# Nanobody design review: a TonB C-terminal domain-containing protein from Bacteroidota

Target sequence: MNPDLPVVMVVARDGSRSMFAAAEHSYLREEISKGIPFPDFARICHLEGVVNVRISTDCDGQVTVSDSTGSHPGLLGYVTDCLNSMVLRAEDSKSRDYKLMLKFTMY

Starting nanobody, numbered sequentially along the chain: QVQLQESGGGLVQAGGSLRLSCKASGIISRFTIMTWYRQAPGKERELVALILSGGITVTVDSVKGRFTISRDNVQNTVYLEMNNLKPEDTAVYYCNARDVRLRVDYWGQGTQVTVSS

A model of the two together, with the target as the first chain:
């Protein structure tokens, strides 16, 4: 357990369980988790919660947040800023959509 | 490289007000989090308030309602409006910029705020 990282869950749009989808989800989870460290302000202010987001990736791997909800505006804004700053590995030159859930829990 | 320059500190009587400024020079990513910290003598540096690129702010409970952080993206400047100042607010106030993509922190030199009773 790494207290410096959120728990990230990828919720595929169609619920795919193919071998390619699983590998893609594992890569995405790891990159998102590393790219969104547990923020210091959340520890200091004792903020816990869940952020649900819909993201898309373009052919260059640029991430864009298209929809987001969360229990705390600070966590939501932080996650959105981090995600919109990301560039992921380009996959086959097609855009893709993902639903993500990020859970911030203090231990 | 980003350089941060704080100003606006000084000596003020309890109950008074000050406005701190932090001007950034150099290129600031639109995904930069700007934060005010403070450090009193003999104490660890502590977070005061931050503002996210989208304008959402987070303020610690001890100064909530008295301190307000704001940003002017045209001037590349962040402000900390401090009202109803108390002697326990006496500290060196530091501006921090964190680029979330590069995961790099930039710090200013600090500005002294002294609140007399």
């Amino acid at each position: 357990m790494n207290p410096d990282l959120p728990v990230v869950m990828v919720v595929a749009r169609d619920g795919s369980r193919s071998m390619f989808a699983a590998a893609e989800h594992s890569y995405l989870r790891e990159e998102i988790s590393k790219g969104i460290p547990f923020p210091d302000f959340a520890r200091i202010c004792h903020l816990e919660g869940v952020v649900n987001v819909r993201i898309s990736t373009d052919c260059d791997g640029q991430v864009t947040v298209s929809d987001s909800t969360g229990s705390h505006p600070g966590l939501l804004g932080y996650v959105t800023d981090c995600l919109n700053s990301m560039v992921l590995r380009a996959e086959d030159s097609k855009s893709r959509d993902y639903k993500l859930m990020l859970k911030f829990t203090m231990y | 490289q980003v350089q941060l320059q704080e100003s606006g500190g000084g000596l003020v009587q309890a109950g008074g007000s000050l406005r701190l400024s932090c001007k950034a020079s150099g290129i600031i990513s639109r995904f930069t989090i700007m934060t005010w910290y403070r450090q009193a003598p003999g104490k660890e540096r502590e977070l005061v308030a931050l503002i996210l690129s989208g304008g959402i702010t987070v303020t610690v409970d001890s100064v909530k309602g008295r301190f307000t952080i704001s940003r002017d993206n045209v001037q590349n400047t962040v402000y900390l409006e401090m009202n109803n100042l108390k002697p326990e607010d006496t500290a060196v106030y530091y501006c921090n910029a964190r680029d979330v993509r590069l995961r790099v922190d930039y710090w200013g030199q600090g500005t002294q705020v002294t609140v007399s009773s």

All structures and binding effects here are computed from modelled interfaces rather than measured.

## 1. V58L

Binder V58, in CDR2, rests against target F41. Lengthening it to leucine is predicted to diminish binding, so the starting design remains the incumbent. L58 still meets F41 but gains no partner, suggesting that its different shape fits less comfortably.

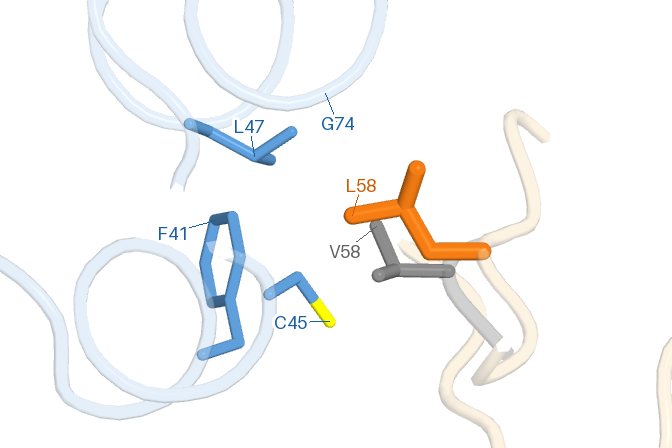
V58L is shown near target F41, C45, L47 and G74, with the old side chain gray, the new one orange and target residues blue. The close-ups each come from a single predicted structure, whose polar contacts are dashed; some don't hold up in repeat predictions, and the text doesn't count them.

## 2. L50Y

Binder L50, also in CDR2 and against target F41, becomes tyrosine. The variant ranks far lower, and the model cannot place it reliably on the target. A plausible reason is that there is too little room beside F41 for a rigid aromatic ring.

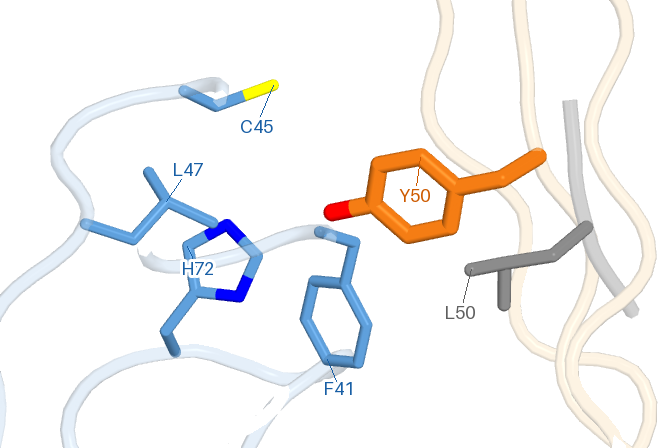
L50Y is shown with target F41, C45, L47 and H72.

## 3. F31Y, G54I and I56T

In CDR1, binder F31 contacts target N84 and S85. In CDR2, G54 grazes target D81 and I56 lies against target P73. Substituting all three is predicted to be strongly deleterious. No dependable binding geometry emerges. Replacing glycine with bulky isoleucine could strain the CDR2 turn, but the three effects cannot be separated.

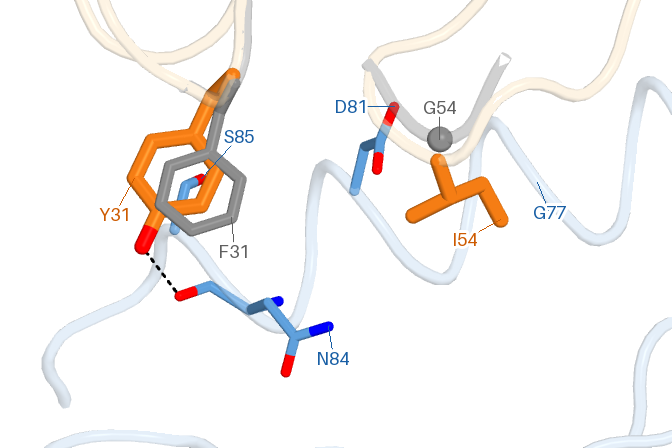
F31Y and G54I appear with target G77, D81, N84 and S85.

## 4. I33E

Binder I33, in CDR1, leans on the ring of target Y78. With glutamate here, the nanobody is less likely to bind, by the model. E33 sits close to target D81, so the substitution probably trades a useful hydrophobic contact for repulsion between negative charges.

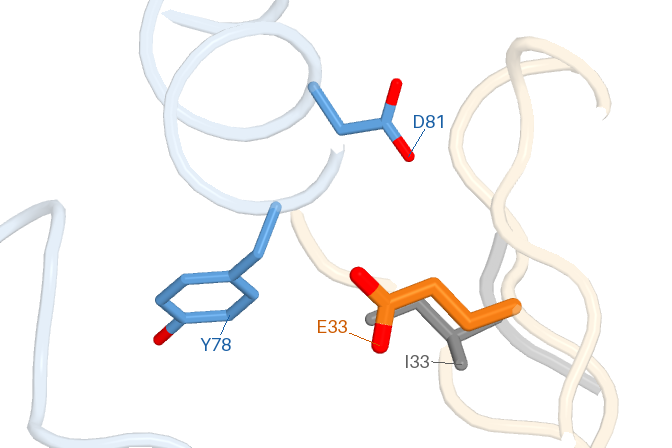
I33E is drawn beside target Y78 and D81.

## 5. I33L

The same binder isoleucine, against target Y78, now becomes its isomer leucine. This is predicted to be deleterious, and the variant's placement is uncertain. Since size and hydrophobicity hardly change, the position may depend on isoleucine's shape, which branches at the β-carbon, right next to the backbone.

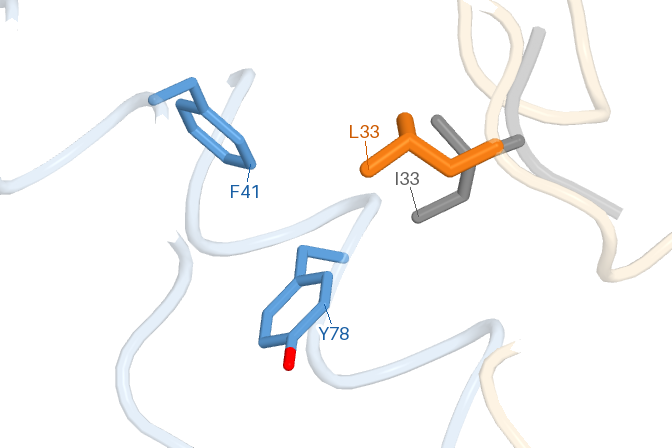
I33L is drawn beside target F41 and Y78.

## 6. V58I and D99S

Binder V58, on target F41, grows by one carbon, while D99 in CDR3, which has no consistent target partner, loses its charge. The pair is predicted to boost binding and enters the incumbent.

I58 keeps F41 and also reaches target G74, and binder R103 now lies against target K34. Glycine has no side chain, so G74 may leave a hollow that isoleucine can fill while keeping valine's β-branch. An indirect contribution from D99S remains possible.

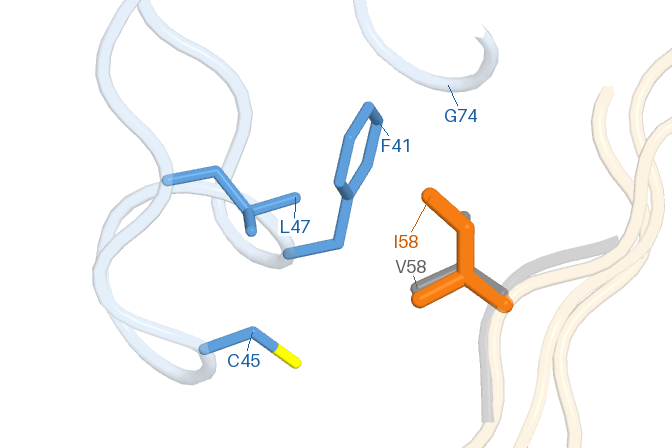
V58I is shown among target F41, C45, L47 and G74.

## 7. I58L

Binder I58 spans target F41 and G74. Changing it to leucine, with S99 retained, gives a variant that ranks lower. L58 holds F41 but loses G74. Leucine now trails both valine and isoleucine here, which points to a preference for β-branching over bulk alone.

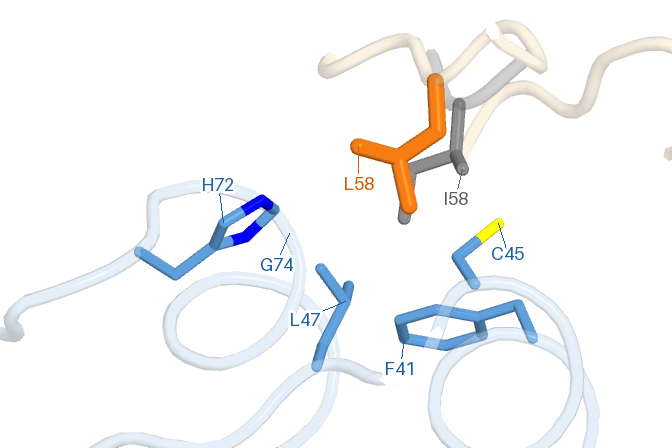
I58L is shown among target F41, C45, L47, H72 and G74.

## 8. F31W, L52N and I56V

In the incumbent, F31 touches target D81, N84 and S85, L52 in CDR2 covers target G74 and G77, and I56 meets target P73. Together the substitutions are predicted to diminish binding sharply. The model finds no convincing complex. Polar asparagine may be a poor cover for the glycine face of the target helix, though the larger tryptophan or shorter valine could also contribute.

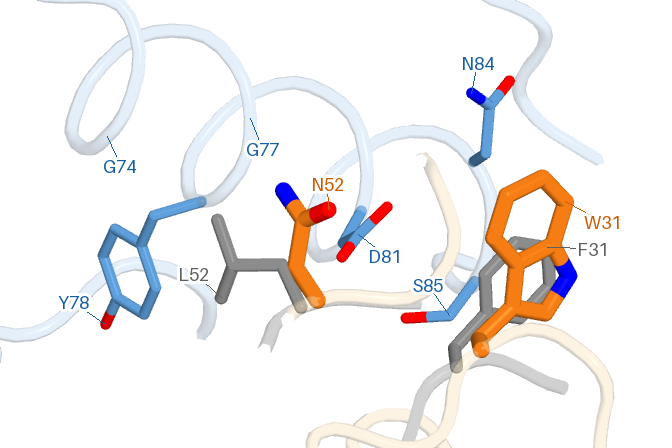
F31W and L52N appear with target G74, G77, Y78, D81, N84 and S85.

## 9. I56L

Binder I56, against the ring of target P73, becomes leucine. The variant ranks lower than the incumbent. L56 still touches P73, so the contacts do not explain the difference. Losing the β-branch may alter the local shape of CDR2.

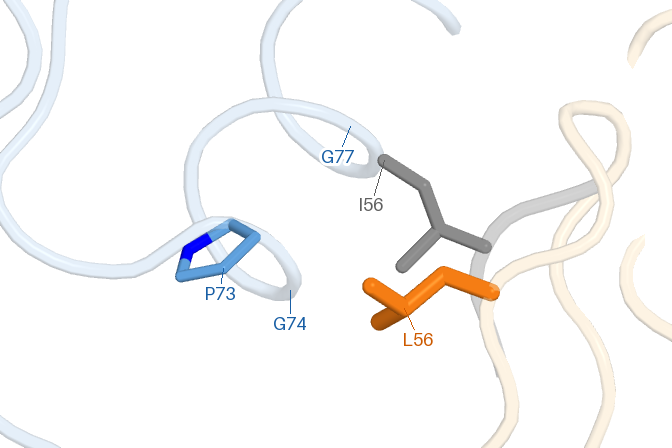
I56L is drawn with target P73, G74 and G77.

## 10. I56D

Aspartate replaces binder I56, putting a negative charge where a hydrocarbon meets target P73. The substitution is predicted to be deleterious.

D56 only brushes target P73 and G77. Binder L52 gains target Y78, but binder F31 and R103 lose their packing against target D81 and K34, respectively, and binder R101 loses a hydrogen bond to the target S85 backbone. A short, strongly hydrated side chain probably suits proline poorly, and the whole nanobody may shift in response.

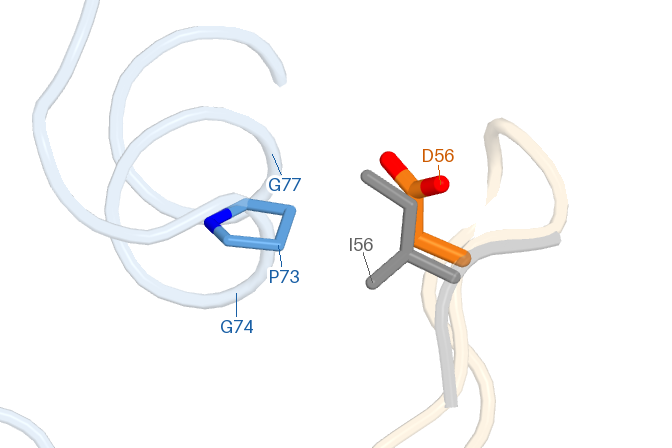
I56D is drawn with target P73, G74 and G77.

## 11. L50V, S53M and I56T

Three CDR2 residues change: L50 on target F41, I56 on target P73, and S53, which hydrogen-bonds to target D81 through both backbone and side chain. The combination is predicted to be beneficial, and all three are carried forward.

V50 and T56 keep their predecessors' partners. M53 retains the backbone bond and lays its side chain against D81, while binder F31 loses target D81 and N84. Methionine's larger contact surface may outweigh the lost hydroxyl, but this variant isolates none of the three. I56T also occurs in variant 3, showing that a low-ranking combination need not rule out each member.

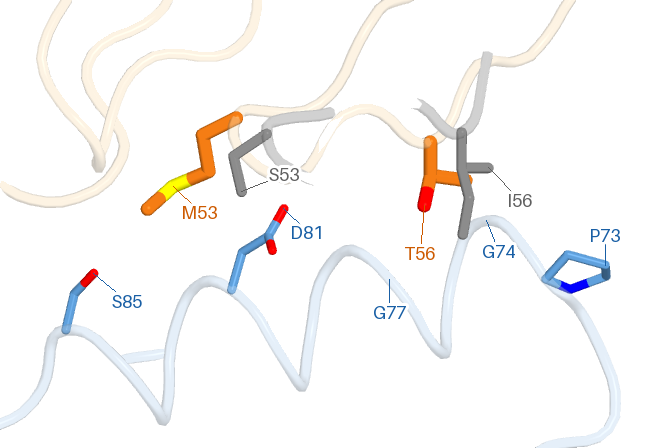
S53M and I56T appear with target P73, G74, G77, D81 and S85.

## 12. F31L, R101P and R103I

Binder F31 now has no persistent contact, and the CDR3 residues R101 and R103 only skim target S85 and K34, respectively. With all three substituted, the nanobody is less likely to bind, by the model.

L31 stays disengaged, P101 settles on S85, I103 meets target P37, and binder R98 forms a salt bridge with target D40. These added contacts do not account for the outcome. Proline may constrain CDR3 unfavorably, or the arginines may matter in ways their light contacts do not reveal.

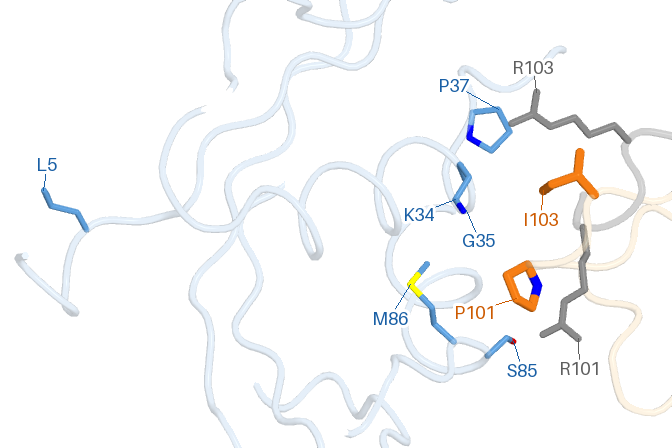
R101P and R103I appear with target L5, K34, G35, P37, S85 and M86.

## 13. I58P and R103L

Binder I58 sits on target F41 and G74, while binder R103 lightly touches target K34. Replacing them with proline and leucine is predicted to be strongly deleterious, and no reliable pose results. Proline removes a backbone NH and could distort the strand bearing position 58, although R103L may share responsibility.

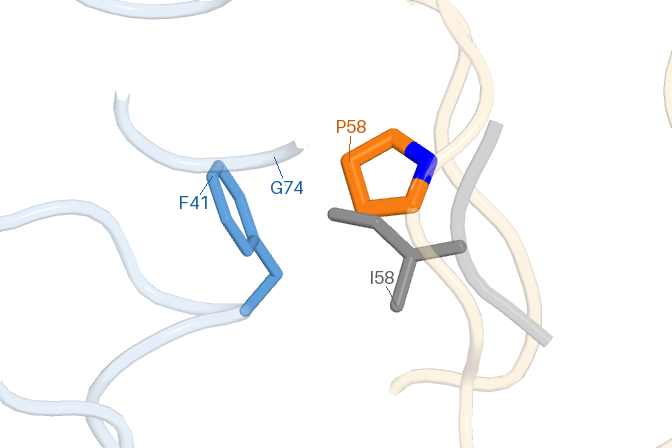
I58P is shown beside target F41 and G74.

## 14. L52D

Binder L52 lies across target G74, G77 and Y78. With aspartate as the only substitution, the variant ranks far lower. The model cannot settle on a bound arrangement. Burying a carboxylate against this uncharged helical patch would probably strip away its water with little compensation, besides removing leucine's hydrophobic contact.

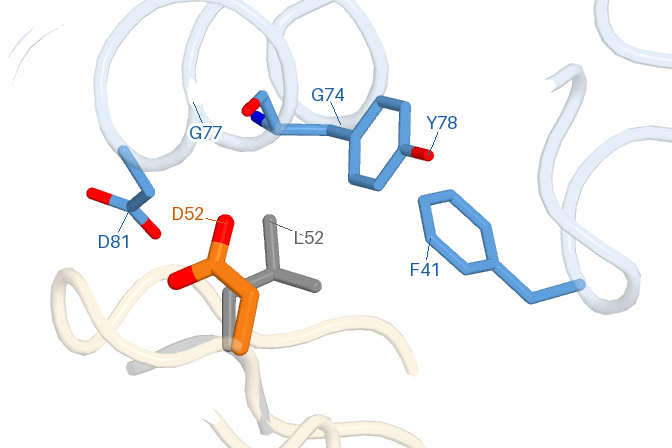
L52D is laid onto the incumbent's pose, with target F41, G74, G77, Y78 and D81.

## 15. F31Y and I58N

Binder F31, without a stable partner, gains a hydroxyl, and I58, on target F41 and G74, becomes asparagine. Predicted binding falls steeply, leaving the interface ill-defined. A polar amide beside F41 seems the likelier cause, but F31Y is not tested alone.

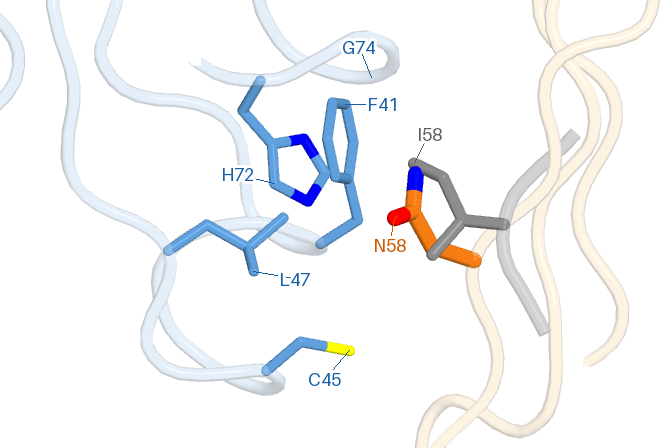
I58N is shown among target F41, C45, L47, H72 and G74.

## 16. T56M

Binder T56, against target P73, gives way to the longer, flexible methionine. This is predicted to diminish binding. M56 keeps P73, and the binder framework picks up target D40 through a hydrogen bond from Y37 and packing from L47. The contacts offer no clear explanation, but as with leucine and aspartate here, a β-branch is lost.

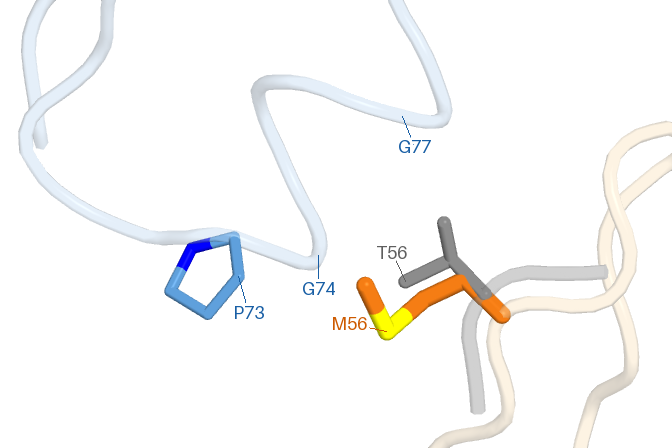
T56M is drawn with target P73, G74 and G77.

## 17. L52K and I58G

Lysine replaces binder L52, over target G74, G77 and Y78, and glycine replaces binder I58, over target F41 and G74. The variant is far less likely to bind, by the model, and has no trustworthy pose. Charging one hydrophobic position and emptying the other probably disrupts the center of the interface, though their shares are unknown.

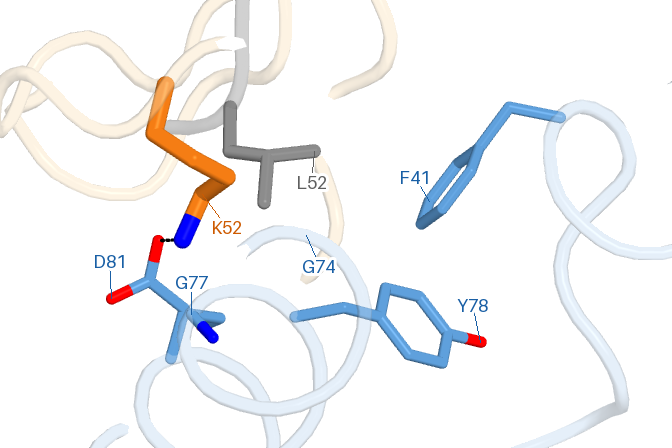
L52K is shown with target F41, G74, G77, Y78 and D81.

## 18. R98E

Binder R98, in CDR3, makes no lasting contact with the target in the incumbent. Reversing its charge is predicted to be beneficial, and this variant becomes the incumbent. E98 has no regular partner either, so direct contacts do not explain the gain. Longer-range electrostatics or a change in CDR3 conformation may be responsible.

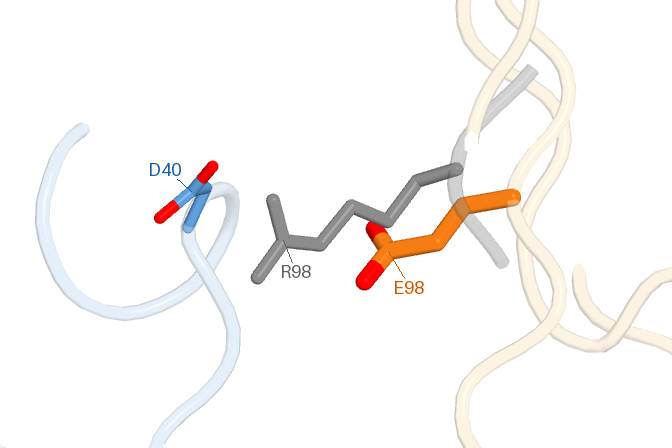
R98E is shown with target D40.

## 19. M53S

Binder M53, which rests on target D81 and bonds to it through the backbone, reverts to serine. The variant ranks lower, so methionine stays.

S53 hydrogen-bonds to D81, binder F31 regains target D81 and N84, and binder L52 regains target G74. However, the backbone bonds from binder positions 53 and 54 to D81 disappear, as do the contacts of binder I33 with target F41 and binder V100 with target P37. This single substitution supports a role for methionine itself, perhaps in seating the CDR2 backbone against D81.

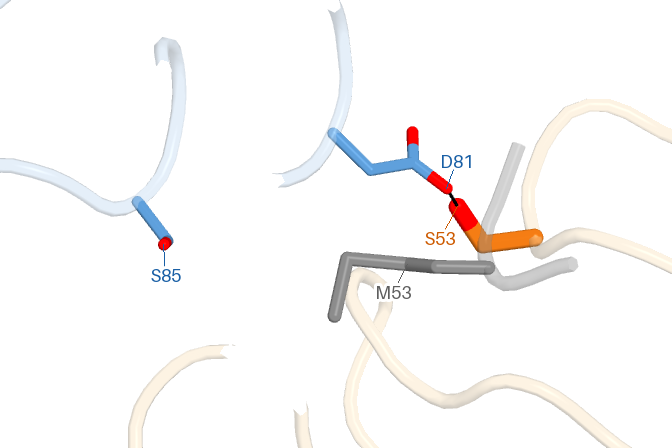
M53S is drawn beside target D81 and S85.

## What the predictions favor

The best design is variant 18, which carries L50V, S53M, I56T, V58I, R98E and D99S. It ranks far higher than the start and has a confidently modelled interface.

Final sequence: QVQLQESGGGLVQAGGSLRLSCKASGIISRFTIMTWYRQAPGKERELVAVILMGGTTITVDSVKGRFTISRDNVQNTVYLEMNNLKPEDTAVYYCNAESVRLRVDYWGQGTQVTVSS

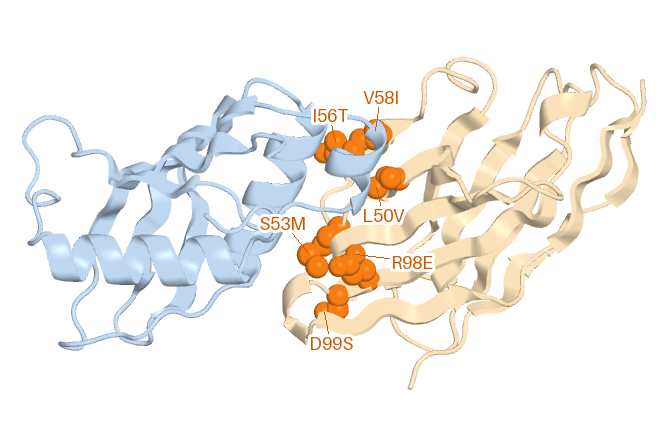
The final complex shows the target in pale blue and the binder in pale orange, with side chains that differ from the start as orange spheres.

The predictions favor a closely fitted hydrophobic surface around target F41 and the helical stretch from G74 to Y78. Binder I33, framework L47, V50, L52 and I58 surround F41. Binder T32, I33 and L52 meet target Y78, while L52 and I58 cover target G77 and G74, respectively. Shape appears to matter, with isoleucine preferred at 33 and 58, leucine retained at 52, and a compact aliphatic residue at 50. At 56, near target P73, β-branched threonine or isoleucine fares best.

The main polar anchor is target D81, held by the backbone of binder M53 and G54, with methionine favored over serine at 53. CDR3 adds V100 against target P37 and C82, and an R103 hydrogen bond to the target K34 backbone. Glutamate is favored over arginine at binder 98 despite lacking a steady contact.

The predictions argue against acidic residues at binder 33, 52 or 56, tyrosine at 50, methionine at 56, and leucine at 33, 56 or 58. Lysine at 52 and proline, asparagine or glycine at 58 also look unfavorable, although that evidence comes only from combined substitutions.